# Designing a nanobody against a Micrococcales protein

The target was a bacterial spore germination immunoglobulin-like domain-containing protein from Micrococcales, possibly just one domain of it, and the binder was a 117-residue nanobody. All structures and changes in binding described here were computed, not measured.

Target sequence: MTRRRLPRIAALSGPEAAYAQHVEVHSPVSAGPAALTWTLTLVAADGSPLAESRTTSPDFPVPLADIAQVHLDVVGLVQTGEWEPVATVDGGARFRAAVHATPPPD

Starting nanobody: QVQLVESGGGLVQAGGSLRLSCAASGITGEIRAMAWYRQDPGKQRALVARIFRNGRIKYDDSVKGRFTISRDNAKNTVHLQMNSLKPEDTAVYYCNAAIGEDFNHYWGQGTQVTVSS

Backbone model:
Amino acid sequence: MTRRRLPRIAALSGPEAAYAQHVEVHSPVSAGPAALTWTLTLVAADGSPLAESRTTSPDFPVPLADIAQVHLDVVGLVQTGEWEPVATVDGGARFRAAVHATPPPD
Amino acid sequence: QVQLVESGGGLVQAGGSLRLSCAASGITGEIRAMAWYRQDPGKQRALVARIFRNGRIKYDDSVKGRFTISRDNAKNTVHLQMNSLKPEDTAVYYCNAAIGEDFNHYWGQGTQVTVSS
Repeated sequence: MTRRRLPRIAALSGPEAAYAQHVEVHSPVSAGPAALTWTLTLVAADGSPLAESRTTSPDFPVPLADIAQVHLDVVGLVQTGEWEPVATVDGGARFRAAVHATPPPD
Repeated sequence: QVQLVESGGGLVQAGGSLRLSCAASGITGEIRAMAWYRQDPGKQRALVARIFRNGRIKYDDSVKGRFTISRDNAKNTVHLQMNSLKPEDTAVYYCNAAIGEDFNHYWGQGTQVTVSS
């Protein structure tokens, strides 16, 4: 067996999360009546995935940043860039934003 | 089954105050964050304030200094103190909770806040 399961985002240590350069959010899929499942991936500078989580929300408009924010905060990441569309090989829509390992200064 | 119940909305004159409350029940995991969102007609819901399990707080810039999010000792109730209200604050306000290791989002039914000039 050559494939490894990615850890969930919340399972990363601070040093592990610090390798993340981007968070990606994939197009949601239906999770039942009035519910959507979102897939979030933390991605390193070389494009390799570090962690992946799936989360469920109601089926109504919510900004991408709000879907991602709680996952980022728990592991000490902050979003530093705006959401940009990403070309996909699988035909699903994907958006990414830059992240950085540090609390923002106040 | 997780339920979020908002209260405290209503009609108030500009410059006035309201206190929104949201109680969560049926919780089957750890509440990671609770938040208040607002929705204007035809738009996505927008974050107003969020409080995380570790006590960190985030505010939208437009409400900073006027609104205060807090939670009760039980950590299953969140409040939004809304001071110096402006007509622009008129919206439906929704309570949100992110629960469990997958951060599943739950929402209340919403409470109307109307600020008259």

Residues are numbered sequentially along each chain, not by an antibody scheme.

In the starting model, the binder's CDR2 lay against a target helix bearing Gln69, Val70 and Asp73. CDR3 reached the same helix, along with target Arg8, Ala10 and the strand containing Thr55 and Thr56. The binder's framework rested on target Asp66 and the stretch from Pro58 to Pro63. Each round mutated the running best, which was initially this design.

## 1. F103I

Binder Phe103, in CDR3, packed against target Ala10, Val70, His71 and Val74, and its backbone hydrogen-bonded to Thr55. Relative to the starting design, F103I was predicted to bind far better. Isoleucine kept the backbone bond and the packing on Val70 and His71. It touched less of the target, so the gain may reflect a better fit for a compact, branched hydrophobe. F103I was carried forward.

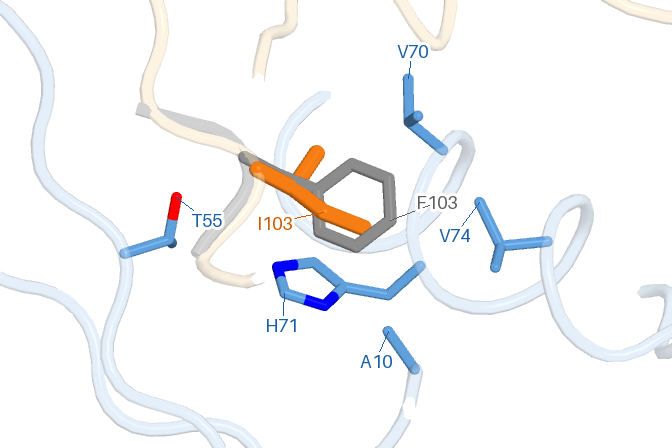
F103I near target Ala10, Thr55, Val70, His71 and Val74, with the old side chain gray, the new one orange and the target's residues blue. Only one of the repeated predictions is pictured each time, with dashes for its possible hydrogen bonds; the text follows the consensus of the predictions, so the two can differ.

## 2. E101D

Binder Glu101, in CDR3, formed a salt bridge with target Arg8. The E101D variant's modelled grip was about as tight as before. The shorter aspartate still touched Arg8 but lost the bridge, which apparently contributed little. Glu101 stayed.

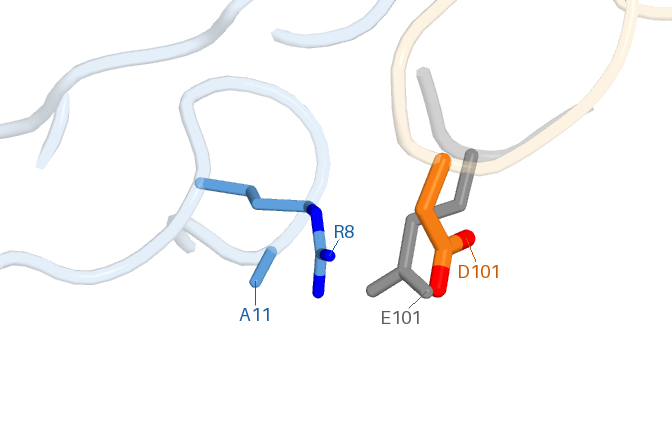
E101D beside target Arg8 and Ala11.

## 3. F52Y/R56K

In the binder's CDR2, Phe52 packed on target Gln69, Val70 and Asp73, while Arg56 formed a salt bridge with Asp73. For F52Y/R56K, predicted binding improved. Tyr52 added a hydrogen bond to Asp73, Lys56 kept the bridge, and binder Lys58 gained one to the same aspartate. Better pairing of this acid plausibly outweighed hydrogen bonds lost elsewhere, though the round could not separate the mutations. Both entered the running best.

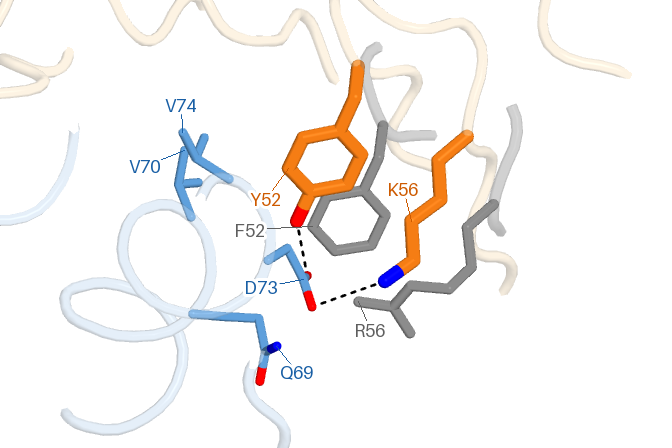
F52Y/R56K beside target Gln69, Val70, Asp73 and Val74.

## 4. H105T

Binder His105, in CDR3, made a backbone-to-backbone hydrogen bond with target Thr56 and packed on Ser57. With H105T, expected affinity fell. Threonine only grazed Thr56, and framework contacts with target Pro61 disappeared. The smaller side chain probably offered too little surface, and it was not kept.

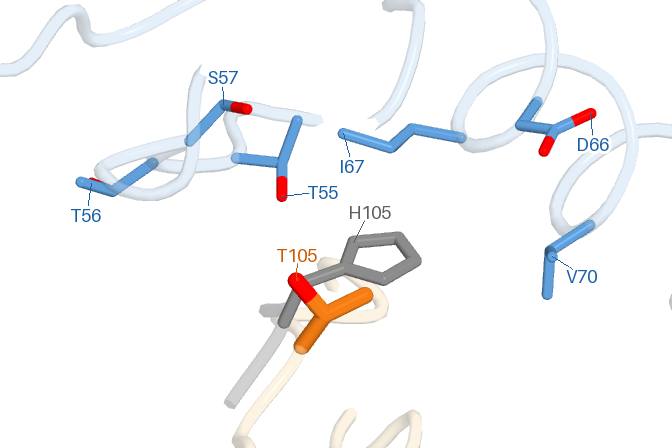
H105T among target Thr55, Thr56, Ser57, Asp66, Ile67 and Val70.

## 5. I103N

Binder Ile103 packed against target Ala10, Val70 and His71. Once the binder acquired I103N, the modelled complex was far less stable. Asparagine still touched Val70 and His71, but its amide probably gave up water without finding a hydrogen-bond partner. Ile103 stayed.

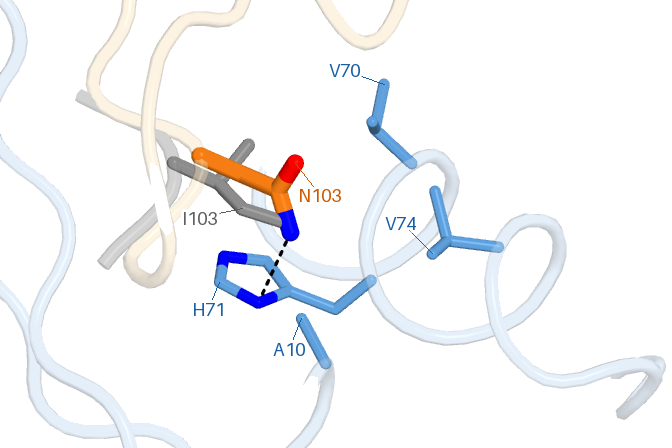
I103N near target Ala10, Val70, His71 and Val74.

## 6. K58E

Binder Lys58, in CDR2, formed a salt bridge with target Asp73. Relative to the running best, K58E was predicted to bind worse. Glutamate merely brushed target Gln69, and binder Tyr52 lost its hydrogen bond to Asp73. An acid likely suited this acidic neighborhood poorly, and Lys58 remained.

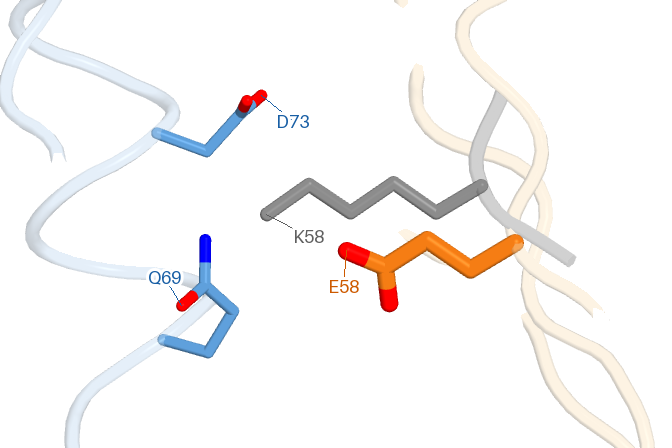
K58E beside target Gln69 and Asp73.

## 7. R50K/K58R

Binder Arg50, in CDR2, packed on target Val70, while Lys58 paired with Asp73. The R50K/K58R variant's computed grip was looser. Lys50 kept Val70 and hydrogen-bonded to target Gln69, and Arg58 kept the salt bridge. Binder Asp102 lost contacts with target Arg54 and His71, but the local contacts did not explain the decline. Neither mutation was kept.

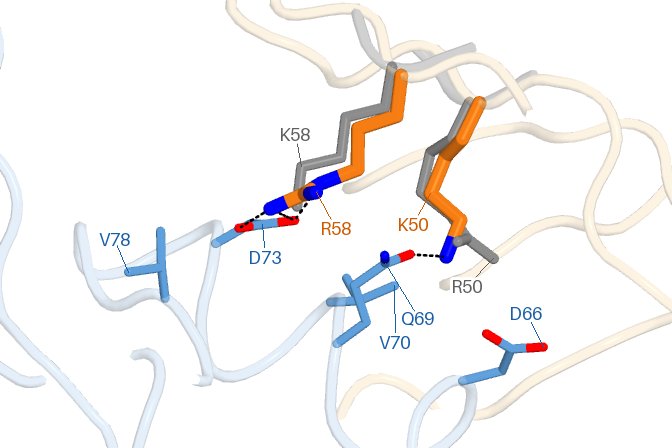
R50K/K58R near target Asp66, Gln69, Val70, Asp73 and Val78.

## 8. Y52F/E101D

Binder Tyr52 packed on target Val70 and Asp73 and hydrogen-bonded to the latter, while Glu101 paired with Arg8. For Y52F/E101D, predicted binding deteriorated. Asp101 held the salt bridge this time, whereas Phe52 kept the packing but lost the hydrogen bond. Since E101D alone had been neutral in round 2, the missing hydroxyl was the likelier cause. Both were dropped.

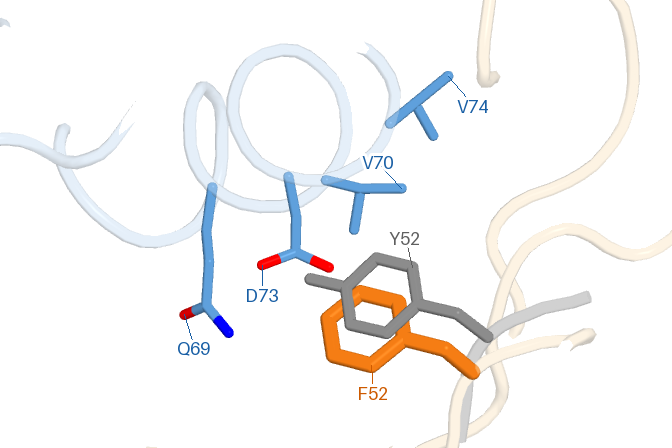
Y52F beside target Gln69, Val70, Asp73 and Val74.

## 9. R50K

Binder Arg50 rested on target Val70. With R50K alone, expected affinity fell sharply. Lysine also packed on Val70, so that contact did not explain the loss. More distant contacts with target Arg54, Thr56 and Ser57 disappeared, hinting that arginine helped seat the binder. Arg50 stayed.

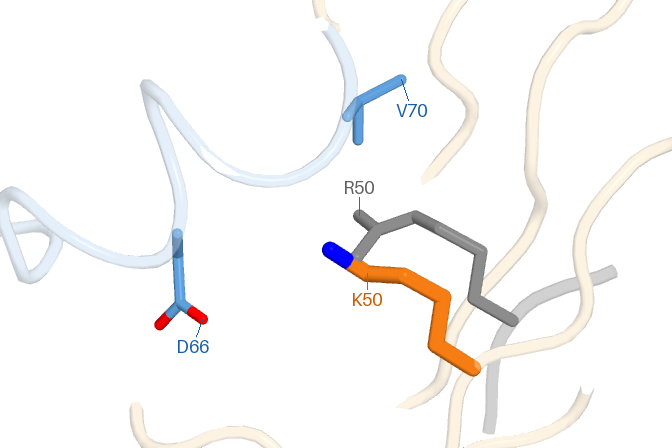
R50K near target Asp66 and Val70.

## 10. Y52R

Binder Tyr52 lay on target Val70 and donated a hydrogen bond to Asp73. With Y52R, the complex was predicted to be far less stable. No reliable pose emerged, leaving the new contacts unknown. A flexible positive side chain apparently could not replace the ring, even beside an acid, and the mutation was discarded.

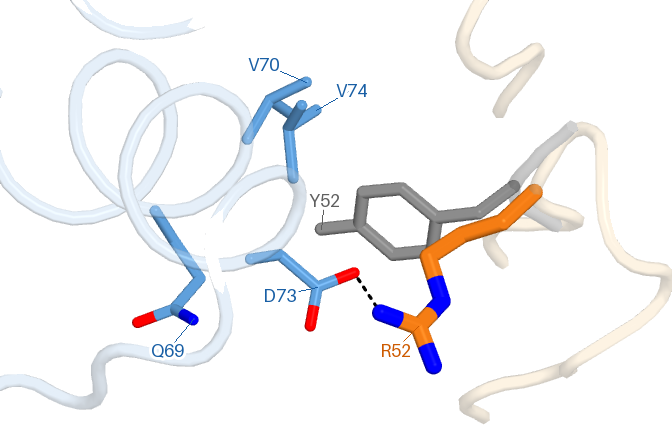
Y52R near target Gln69, Val70, Asp73 and Val74.

## 11. I103K

Binder Ile103 sat against target Ala10, Val70 and His71. Relative to the running best, I103K was predicted to bind far worse. The variant could not be placed on the target with confidence. Burying a charge in this largely nonpolar patch would plausibly be costly, and isoleucine remained.

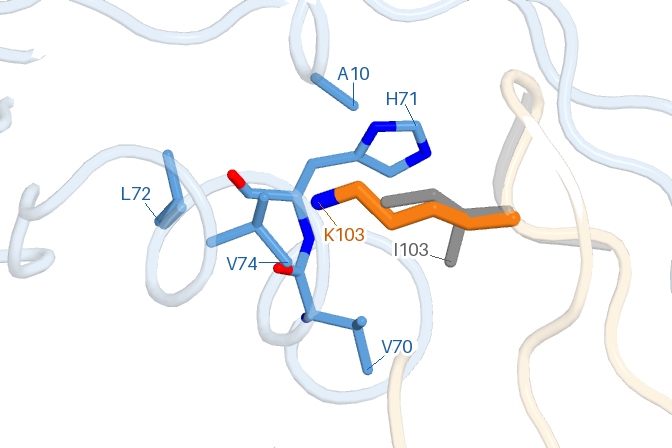
I103K laid onto the earlier design's pose, near target Ala10, Val70, His71, Leu72 and Val74.

## 12. R50G/Y52F

Binder Arg50 and Tyr52 both packed on target Val70, and Tyr52 also hydrogen-bonded to Asp73. The R50G/Y52F variant's predicted grip was much looser, and its pose was uncertain. Removing the arginine side chain and the tyrosine hydroxyl may both have mattered, but their shares were unknown. Neither change was kept.

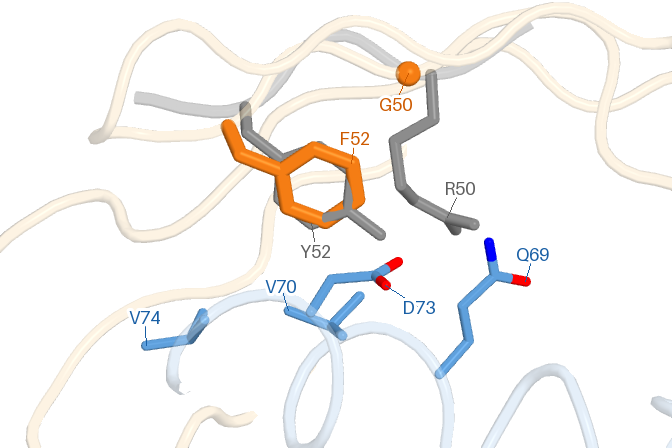
R50G/Y52F near target Gln69, Val70, Asp73 and Val74.

## 13. H105F

Binder His105 touched target Ser57 and bonded through its backbone to Thr56. For H105F, computed binding improved. Phenylalanine packed instead against target Pro63, Asp66, Ile67 and Val70, while binder Tyr37 and Asn104 gained hydrogen bonds to target Asp66 and Thr55, respectively. Covering this mostly hydrophobic helix face probably outweighed the loss of the strand contacts and some framework packing. H105F joined the running best.

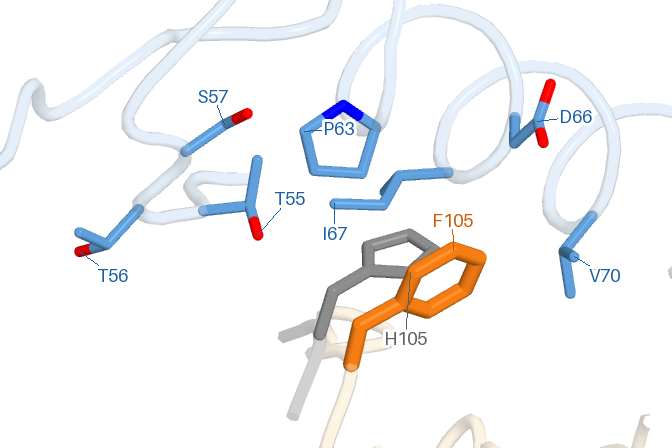
H105F among target Thr55, Thr56, Ser57, Pro63, Asp66, Ile67 and Val70.

## 14. Y52M/D102R

Binder Tyr52 engaged target Val70 and Asp73. Binder Asp102, in CDR3, formed a salt bridge with target Arg8, packed on Ser53 and hydrogen-bonded to Arg54 and His71. With Y52M/D102R, expected affinity dropped steeply. Met52 kept only packing on Asp73, and Arg102 put a positive charge beside Arg8. Lost hydrogen bonds and charge repulsion may both have contributed, and the pair was discarded.

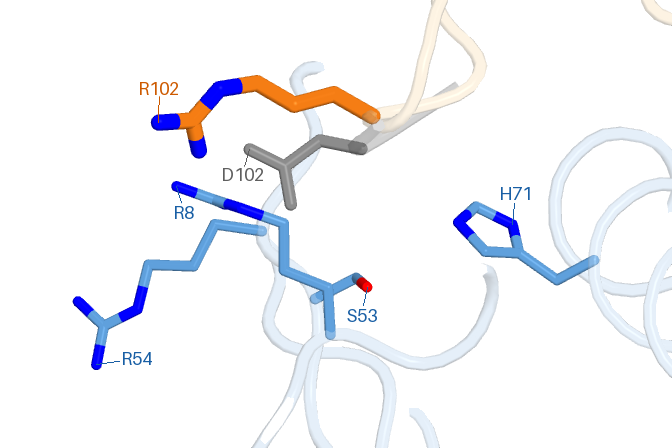
D102R near target Arg8, Ser53, Arg54 and His71.

## 15. F105G

Binder Phe105 covered target Pro63, Asp66, Ile67 and Val70. With F105G, the modelled complex was far less stable. The pose shifted, and glycine made only glancing contact with target Thr55 and Thr56. As with threonine in round 4, this suggested that the position needed bulk. Phe105 stayed.

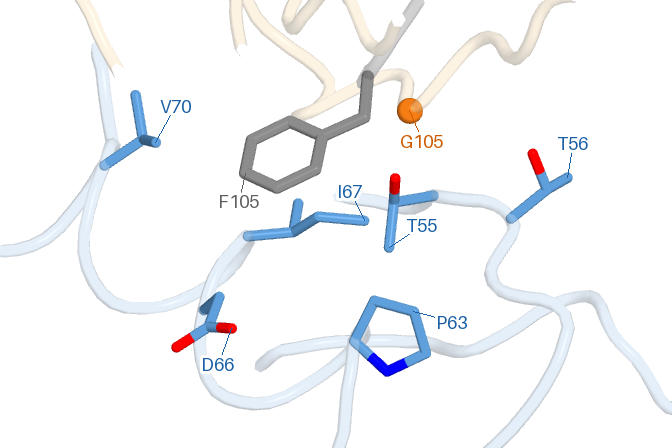
F105G among target Thr55, Thr56, Pro63, Asp66, Ile67 and Val70.

## 16. R32L/K58N

Binder Arg32, in CDR1, only skimmed target Ala10 and Val74, while Lys58 paired with Asp73. Relative to the running best, R32L/K58N was predicted to bind worse. Leu32 packed on Val74, Asn58 replaced the salt bridge with a hydrogen bond, and binder Glu101 lost its bridge to target Arg8. Weaker charge pairing was a plausible cause, though neither mutation was isolated. Both were dropped.

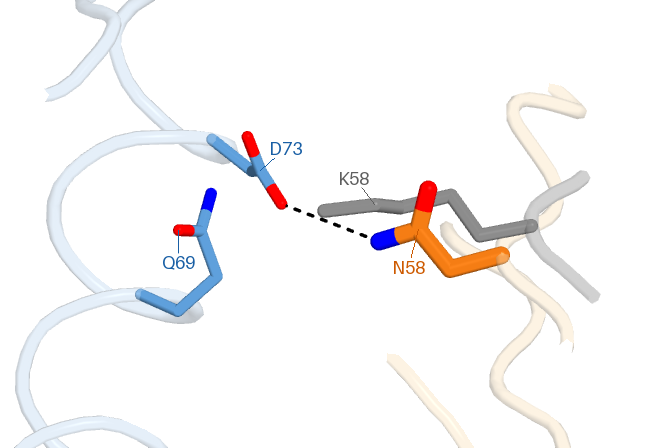
K58N beside target Gln69 and Asp73.

## 17. Y52H/I103S

Binder Tyr52 and Ile103 both packed on target Val70, with Tyr52 also bonding to Asp73 and Ile103 touching His71. The Y52H/I103S variant's computed grip was looser. In a shifted pose, His52 still hydrogen-bonded to Asp73, and Ser103 touched His71 and bonded through its backbone to target Thr55. Neither reached Val70, suggesting that polar contacts did not make up for the lost packing. Neither was kept.

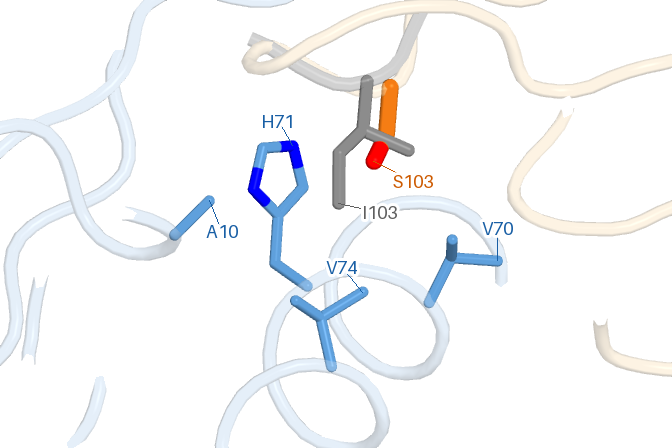
I103S near target Ala10, Val70, His71 and Val74.

## What the predictions favor

The best design overall came from round 13 and carried F52Y/R56K/F103I/H105F. It was predicted to bind far better than the start, with moderate confidence in the modelled interface.

Final nanobody: QVQLVESGGGLVQAGGSLRLSCAASGITGEIRAMAWYRQDPGKQRALVARIYRNGKIKYDDSVKGRFTISRDNAKNTVHLQMNSLKPEDTAVYYCNAAIGEDINFYWGQGTQVTVSS

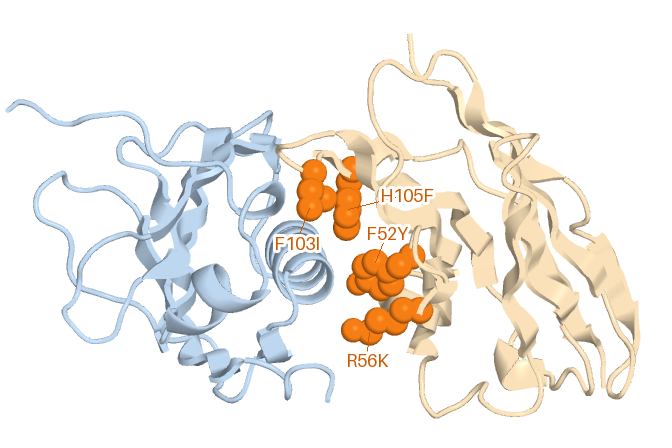
The final complex, with the target pale blue, the binder pale orange and the side chains that differ from the start as orange spheres.

The predictions favored hydrophobic cover for the target helix around Val70. At binder position 103, compact isoleucine did much better than phenylalanine, asparagine or lysine. Position 105 preferred a large nonpolar ring reaching target Pro63 and Ile67. Position 50 favored arginine, for reasons the contacts left unclear.

Charged partners flanked this core. Target Asp73 was best served by binder Tyr52, which combined packing with a hydrogen bond, alongside lysines at 56 and 58, although Lys56 was never tested alone. Target Arg8 paired with binder Asp102 and Glu101, and position 101 tolerated either acid.

The predictions argued against polar or charged side chains at binder position 103, small ones at 105, and replacing Arg50 or Tyr52. They also disfavored an acid at 58 facing target Asp73 and, less certainly, a base at 102 facing target Arg8.